The target is 50S ribosomal protein L21 from Saprospira: MFKKAKKMIKKDLQKRYEKMEDLFQKFEHRVYGHLEDRLESLESRIDELSDVLNRRLDQLAEQQAPQEEEAAQEETNPSPEEEAPAQDDLCQIKGIGKVMAEQLAAAGIHRFEQLAELGPEDIKALDLEISGFQNRLERYNWQEQAQQFIAES

The starting binder is a nanobody, numbered sequentially along its chain: QVQLVESGGGVVQTGDSLMLSCTVSGHSFFLWAYGWFRQTPRKQREFVAAINRNGDKTIYGNSVKGRFTVSRDNAKNMVYLRMNSLKPEDTAVYFCAVDFSLSTISVRPSDYDYWGQGTQVTVSS

Computed backbone of the complex, before any changes:
Amino acid sequence: MFKKAKKMIKKDLQKRYEKMEDLFQKFEHRVYGHLEDRLESLESRIDELSDVLNRRLDQLAEQQAPQEEEAAQEETNPSPEEEAPAQDDLCQIKGIGKVMAEQLAAAGIHRFEQLAELGPEDIKALDLEISGFQNRLERYNWQEQAQQFIAES
Amino acid sequence: QVQLVESGGGVVQTGDSLMLSCTVSGHSFFLWAYGWFRQTPRKQREFVAAINRNGDKTIYGNSVKGRFTVSRDNAKNMVYLRMNSLKPEDTAVYFCAVDFSLSTISVRPSDYDYWGQGTQVTVSS
């Protein structure tokens, strides 16, 4: 009995250590990989913009007609549809203040259901963008509170 | 875990249209941007198209602009690539990928965090 309980505690501690090590490696990979890759992407975009700018300067010197972008370009699709947004007051959740609620809204999280359905990878990625997100979500059990509000509606 | 599964590939003729689908699971689809890339055996992955999390901004590679359309369906957790006026040079393995960034969409493969296994598209002359 005692030996079996001691073995289970060691196995649990080993699983926790492996989980923490995995999270740290993913964090390092995201931070350093994104920095290096963002620099290369910026350099490529600068070259691309330089080419586009030179073409546009030639076109402007000749005429005043509307211009087209020639490289891999961002197209803005008109989005005339606006559904009446079903929005919840996330500040009702303990641990979510007005600043945090605004950051969640900017990330597209407006409803209790959206908060409740976040997965582990979503939480990790949001924590990189929103300071203190994961720590507060876990400390105040935001997803459990969100589920309670969903059940009451 | 995070999974992206492409489907809809196949063998078609020059000038045909084809629609690829990417079924997404294991994360909150509506939060993130998605991209389509393609690869031939002798070349690096080429950017094809990307769509932001709201679906109101798209970016296309020069070689496909005007022929391909990227879209998303948040209710079905799916990303689509409609390919019109296909050419033999469009023959490749097509990949969908997710970018866990809240800011902008990217044309670089290295900015994407998870990738599907790919689906083969072959365009015969």

Every structure and binding effect described here is predicted by computation, not measured.

## Trial 1: Valine in CDR1

Is the p.Ser28Val variant predicted to bind better or worse than the starting binder? Worse, so the starting binder remains the parent sequence. Binder Ser28 hydrogen bonds to target Asp122 through both backbone and side chain. Valine replaces the hydroxyl with branched, nonpolar bulk that may crowd this spot, though the variant has no reliable pose to inspect.

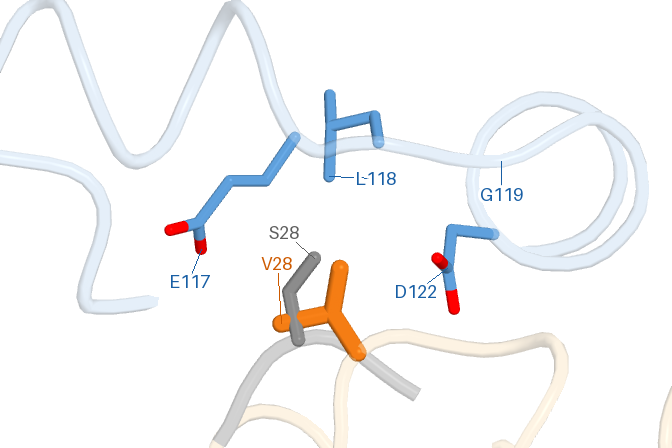
The p.Ser28Val mutation, with the old side chain in gray, the new one in orange and target residues, including Glu117 and Asp122, in blue. Here and below, any dashes link polar atoms that lie close in one sampled model; the description keeps to bonds found in a majority of the models.

## Trial 2: Leucine at position 27

Should p.His27Leu be considered a downgrade from the parent sequence? No, it is a predicted upgrade, and it is carried forward. Binder His27 only grazes target Asp122, while leucine brushes both Glu121 and Asp122 in a shifted pose. Such light contacts do not explain the gain by themselves.

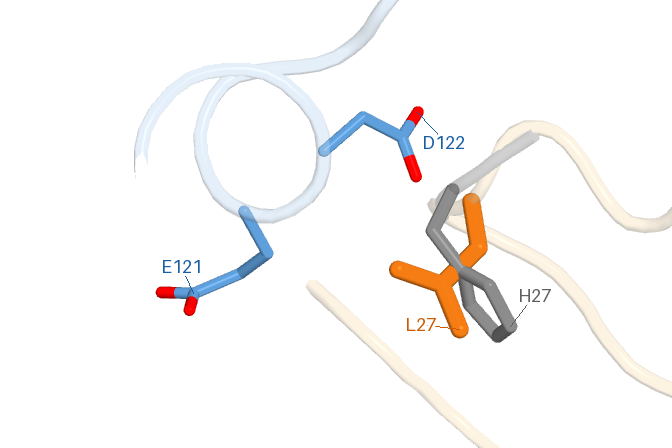
The p.His27Leu mutation near target Glu121 and Asp122, with the old binder laid onto the new pose.

## Trial 3: Tyrosine in CDR3

Is p.Leu102Tyr likely to strengthen binding? No, it is predicted to weaken it. Binder Leu102 nestles against target Ala107, Leu126 and Glu129, whereas the tyrosine variant cannot be placed with confidence. This partly nonpolar patch may suit leucine better than a long, rigid ring with a polar tip.

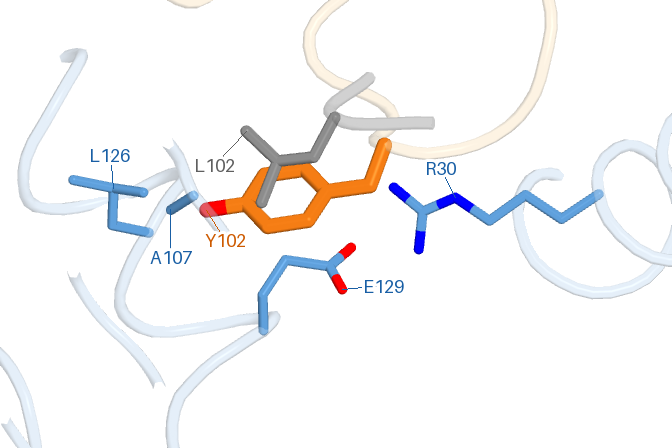
The p.Leu102Tyr variant laid onto the earlier pose, with target Ala107, Leu126 and Glu129.

## Trial 4: Serine at position 105

True or false: relative to the parent sequence, p.Ile105Ser would favor binding? False; it is expected to disfavor binding. Neither residue at binder position 105 holds a steady contact with the target. The pose shifts and binder Thr58 gains a hydrogen bond to target Asn77, which leaves the drop unexplained.

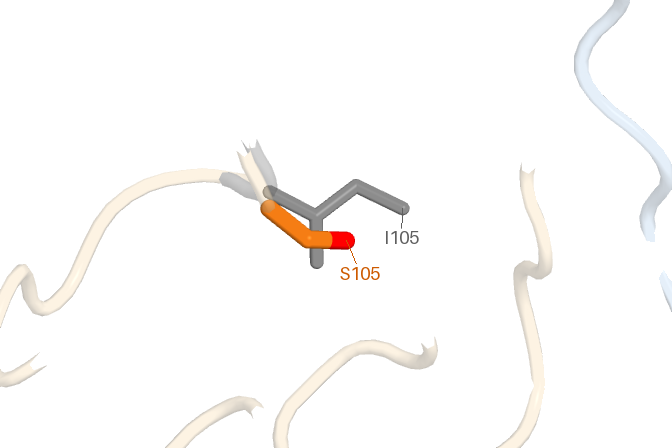
The p.Ile105Ser mutation, with the old binder laid onto the new pose and no target residue close enough to draw.

## Trial 5: Isoleucine at position 104

If you order the p.Thr104Ile variant, should you expect better or worse binding? Worse; predicted binding drops. Binder position 104 has no lasting target contact as either threonine or isoleucine. The pose moves, but the contacts offer no clear cause.

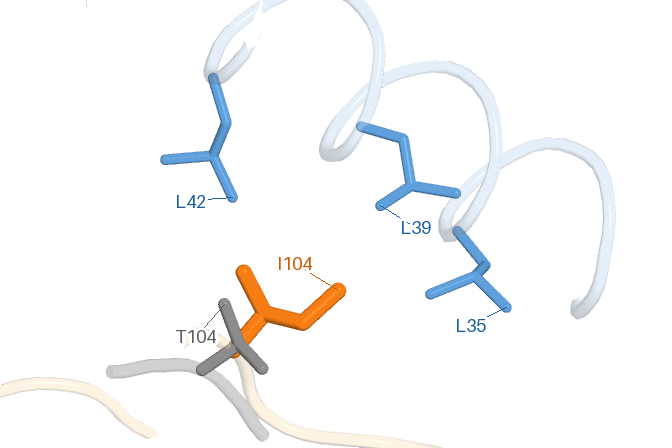
The p.Thr104Ile mutation with target Leu35, Leu39 and Leu42, the old binder overlaid on the new pose.

## Trial 6: Two histidines and a tyrosine

Does p.Leu31His + p.Asp99Tyr + p.Ser110His count as a downgrade? Yes, a large predicted one. In the parent sequence, binder Leu31 rests against target Ile109 and Asp122, while binder Asp99 and Ser110 have no steady partners on the target. The variant yields no trustworthy pose. Losing leucine's nonpolar packing is a plausible cause, but the three mutations cannot be separated.

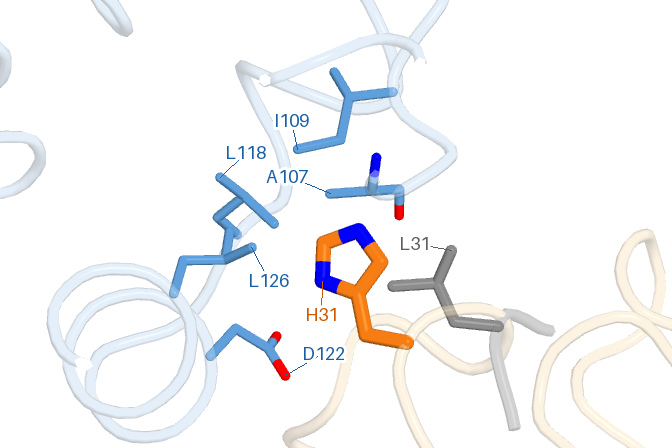
The p.Leu31His mutation among target Ile109, Asp122 and Leu126.

## Trial 7: Tyrosine at position 28

Is p.Ser28Tyr likely to tighten binding? No, it is predicted to weaken it greatly. Binder Ser28 lies close enough to target Asp122 to hydrogen bond through its backbone, and with tyrosine no dependable pose emerges. A bulky ring probably prevents that close approach.

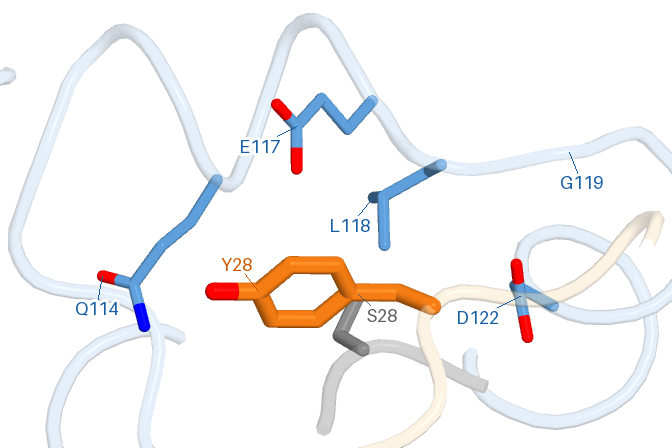
The p.Ser28Tyr mutation beside target Gln114, Glu117 and Asp122.

## Trial 8: Glutamate at position 114

True or false: p.Tyr114Glu would favor binding? False; modelled binding suffers. Binder Tyr114, in CDR3, leans on target Glu121 and hydrogen bonds to it, while the variant's placement is uncertain. Glutamate gives up the ring and the hydrogen bond donor, and its negative charge may also repel Glu121.

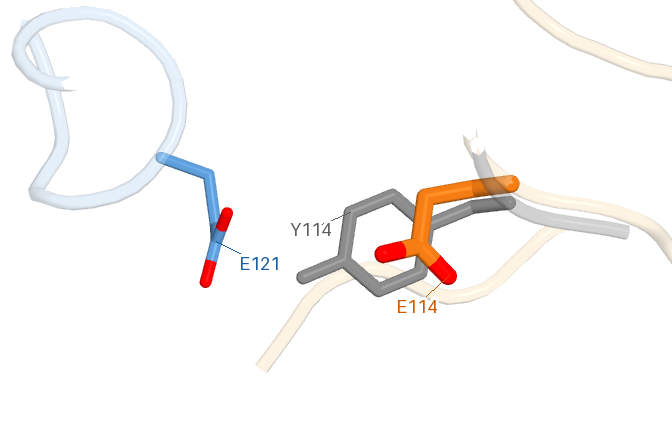
The p.Tyr114Glu mutation next to target Glu121.

## Trial 9: Threonine at position 28

Should the p.Ser28Thr variant bind better or worse than the parent sequence? Worse, according to the prediction. Threonine keeps a hydroxyl like the one binder Ser28 offers to target Asp122, yet no convincing pose results. It branches just as valine does, which suggests that the difficulty is space.

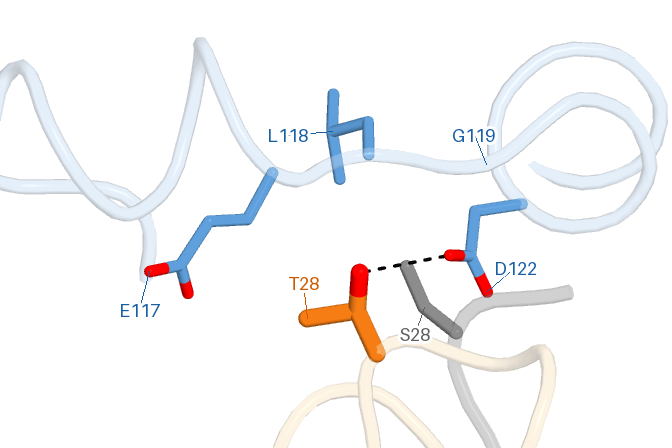
The p.Ser28Thr mutation with target Glu117, Leu118, Gly119 and Asp122.

## Trial 10: Serine and aspartate in CDR3

Is p.Phe100Ser + p.Ser103Asp a downgrade? No, it is essentially a lateral move in predicted binding, and the parent sequence stays. Binder position 100 loses its packing against target Ala125. Binder Asp103 makes a backbone hydrogen bond to target Glu129 that serine lacks here, but it also brings two negative charges together.

As the pose shifts, binder Arg53 gains a salt bridge to target Glu129, and binder Leu27 and Trp32 settle against target Glu121. Binder Val2, Leu31 and Trp32 lose packing against target Glu121, Ile109 and Asp122, respectively. The gains and losses may roughly cancel.

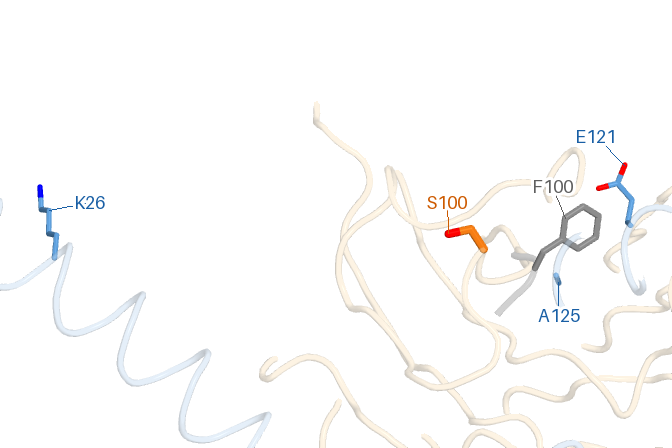
The p.Phe100Ser mutation with target Lys26, Glu121 and Ala125.

## Trial 11: Arginine at position 28

Is p.Ser28Arg likely to strengthen binding? No, computed binding is far weaker. Binder Ser28 hydrogen bonds to target Asp122, so a positive charge might seem a natural fit, but the variant finds no credible pose. As with tyrosine, size probably matters more than what the side chain could bond to.

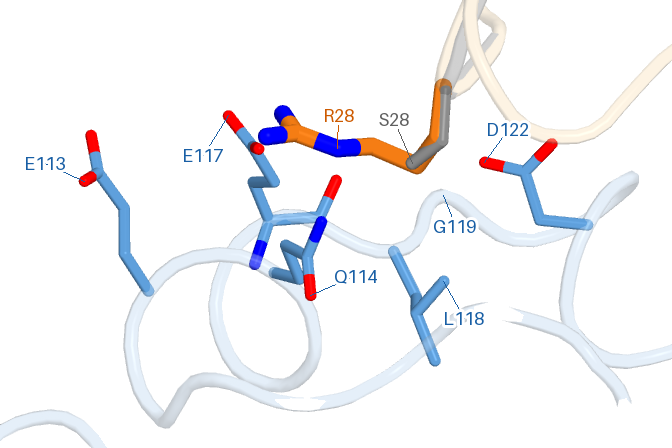
The p.Ser28Arg variant laid onto the earlier pose, near target Glu113, Glu117 and Asp122.

## Trial 12: Asparagine at position 30

True or false: p.Phe30Asn would favor binding over the parent sequence? False; it is predicted to disfavor it. Binder Phe30 lies against target Ile109 and Gln114. Asparagine keeps no steady contact, and the binder adopts a different pose. A small polar side chain seems unable to cover the surface that the ring does.

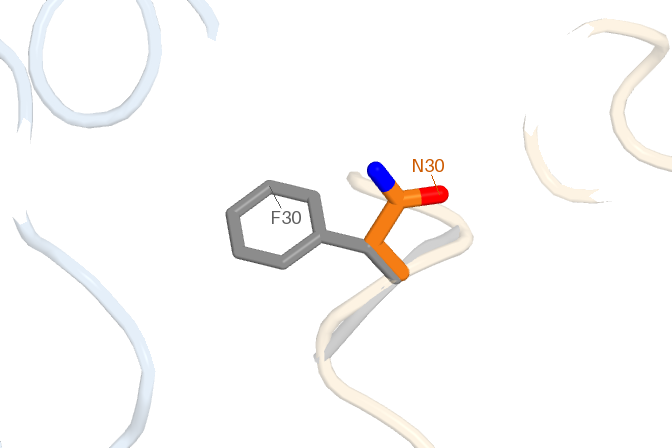
The p.Phe30Asn mutation, with the old binder laid onto the new pose and no target residue within drawing range.

## Trial 13: Alanine and lysine

Should the p.Ser28Ala + p.Arg53Lys variant bind better or worse? Better; predicted binding improves, and both mutations join the parent sequence. Binder Ala28 gives up the side-chain hydrogen bond to target Asp122, keeps the backbone one and tucks against target Glu117. In CDR2, binder Lys53 retains arginine's hydrogen bond to the backbone of target Ala107, but not its packing there or its bond to the Ala106 backbone.

The pose shifts, pressing binder Leu27 against target Asp122 and binder Phe30 against target Glu117. Neither mutation can take sole credit, but the hydroxyl at binder position 28 appears dispensable in this pairing.

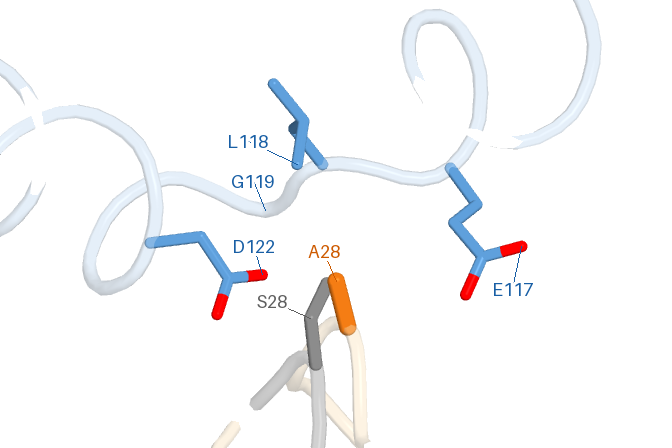
The p.Ser28Ala mutation beside target Glu117 and Asp122.

## Trial 14: Isoleucine and lysine in CDR1

Should p.Leu27Ile + p.Leu31Lys be considered a downgrade? Yes, a severe one in the prediction. Binder Leu27 contacts target Asp122, and binder Leu31 sits against target Ile109, Asp122 and Leu126. The variant cannot be positioned reliably. Putting a charge among nonpolar side chains may be costly, although isoleucine could also contribute.

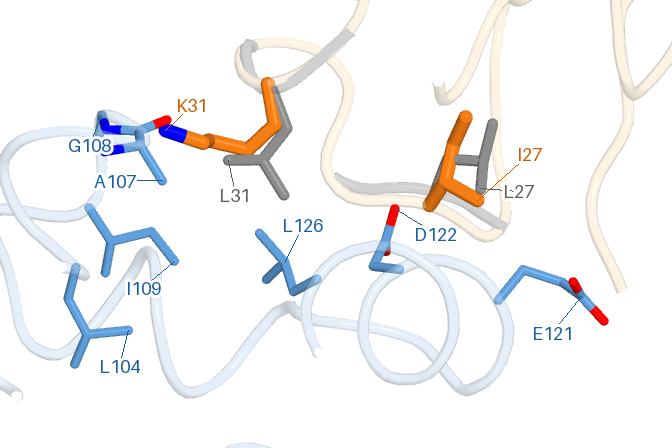
The p.Leu27Ile + p.Leu31Lys variant laid onto the earlier pose, with target Ile109, Asp122 and Leu126.

## Trial 15: Tryptophan at position 30

Is p.Phe30Trp likely to strengthen binding? Yes, it is predicted to, and it enters the parent sequence. Binder Trp30 keeps phenylalanine's packing against target Ile109, Gln114 and Glu117, and adds a hydrogen bond to Glu117. In the shifted pose, binder Leu31 loses packing with target Ile109 and Asp122, as does binder Phe100 with target Glu121. A broader ring with an NH donor apparently outweighs those losses.

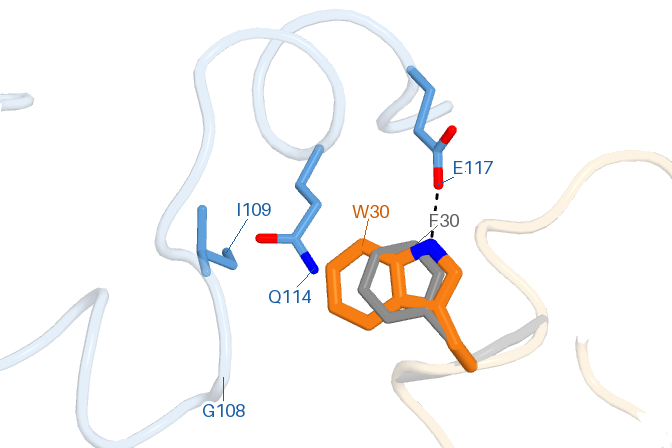
The p.Phe30Trp mutation with target Ile109, Gln114 and Glu117, the old binder overlaid on the new pose.

## Trial 16: Three leucines exchanged

True or false: p.Leu27Ile + p.Leu31Gly + p.Leu102Gln would favor binding? False; it is expected to disfavor binding strongly. Binder Leu27 meets target Asp122, binder Leu31 meets target Leu126, and binder Leu102 covers target Ala107, Leu126 and Glu129. The variant has no well-defined pose. Glycine removes a side chain and glutamine makes another polar, so lost packing around target Leu126 is a reasonable suspect, though no mutation is isolated.

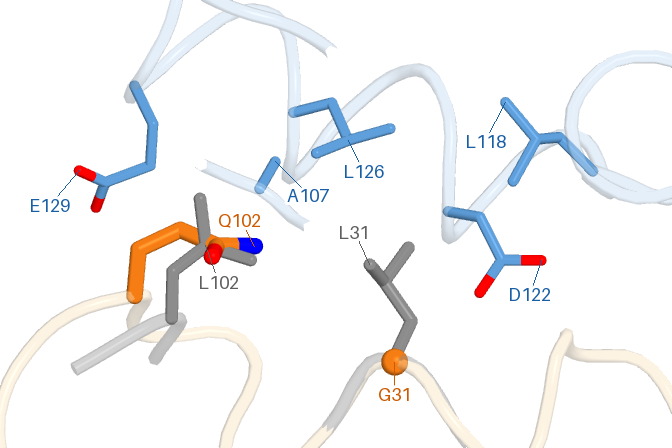
The p.Leu31Gly + p.Leu102Gln mutations laid onto the earlier pose, with target Ala107, Leu126 and Glu129.

## Trial 17: Three mutations in CDR3

If you order p.Asp99Leu + p.Phe100Lys + p.Val107Ser, should you expect better or worse binding? Better; modelled binding improves, and all three are carried forward. Binder Phe100's packing against target Ala125 disappears with lysine, and binder positions 99 and 107 have no steady target contact before or after. The binder takes a different pose, but these contacts do not explain the gain or single out a mutation.

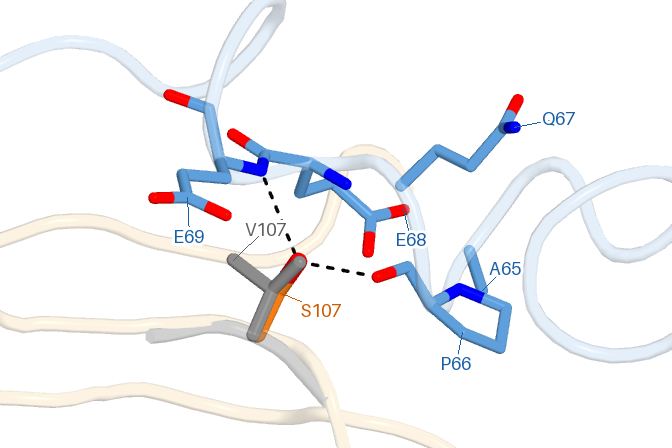
The p.Val107Ser mutation with target Ala65 through Glu69, the old binder laid onto the new pose.

## Trial 18: Histidine at position 27

Is p.Leu27His a downgrade from the parent sequence? Yes, a predicted downgrade, so leucine stays. Binder Leu27 now rests against target Glu121, whereas histidine only skims target Asp122 in a different pose. This agrees with trial 2 and suggests that leucine helps seat the loop.

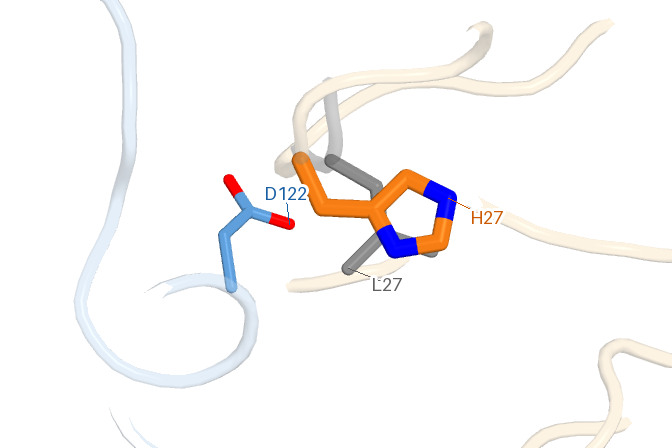
The p.Leu27His mutation near target Asp122, with the old binder laid onto the new pose.

## What the predictions favor

The best design comes from trial 17 and is predicted to bind far better than the starting binder. It carries p.His27Leu + p.Ser28Ala + p.Phe30Trp + p.Arg53Lys + p.Asp99Leu + p.Phe100Lys + p.Val107Ser.

Its sequence is: QVQLVESGGGVVQTGDSLMLSCTVSGLAFWLWAYGWFRQTPRKQREFVAAINKNGDKTIYGNSVKGRFTVSRDNAKNMVYLRMNSLKPEDTAVYFCAVLKSLSTISSRPSDYDYWGQGTQVTVSS

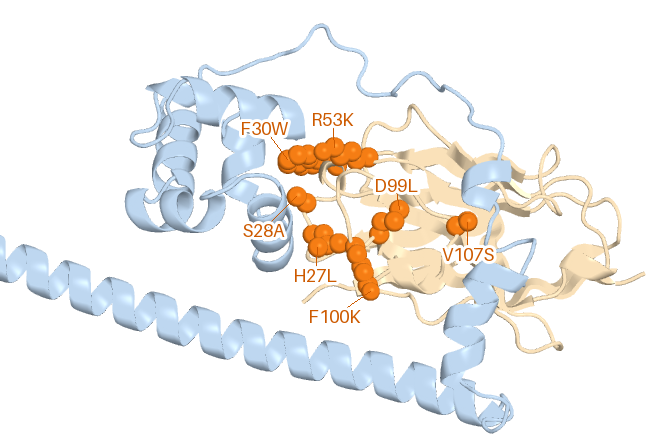
The whole final complex, with the target in pale blue, the binder in pale orange and side chains that differ from the start as orange spheres.

CDR1 carries much of this confidently modelled interface. The predictions favor leucine at binder position 27, against target Glu121, and a very small residue at 28, whose backbone bonds to target Asp122. They favor a large aromatic at binder position 30, where tryptophan covers target Ile109, Gln114, Glu117 and Leu118 and bonds to Glu117. Binder Trp32, never varied, lies against target Glu121 and Ala125 and bonds to Asp122.

Binder Leu31 and Leu102 supply nonpolar packing around target Leu126. Hydrogen bonds complete the site, from binder Lys53 to the backbone of target Ala107, binder Ser103 to target Glu129, and binder Tyr114 to target Glu121.

On the binder, the predictions disfavor branched or bulky residues at 28, histidine at 27, asparagine at 30, tyrosine at 102 and glutamate at 114. Replacing Leu31 with a polar residue or glycine also looks risky, though it is tested only in combinations. Thr104 and Ile105 are favored over the replacements tried despite having no steady contacts, so CDR3 positions that look idle cannot be assumed free to change.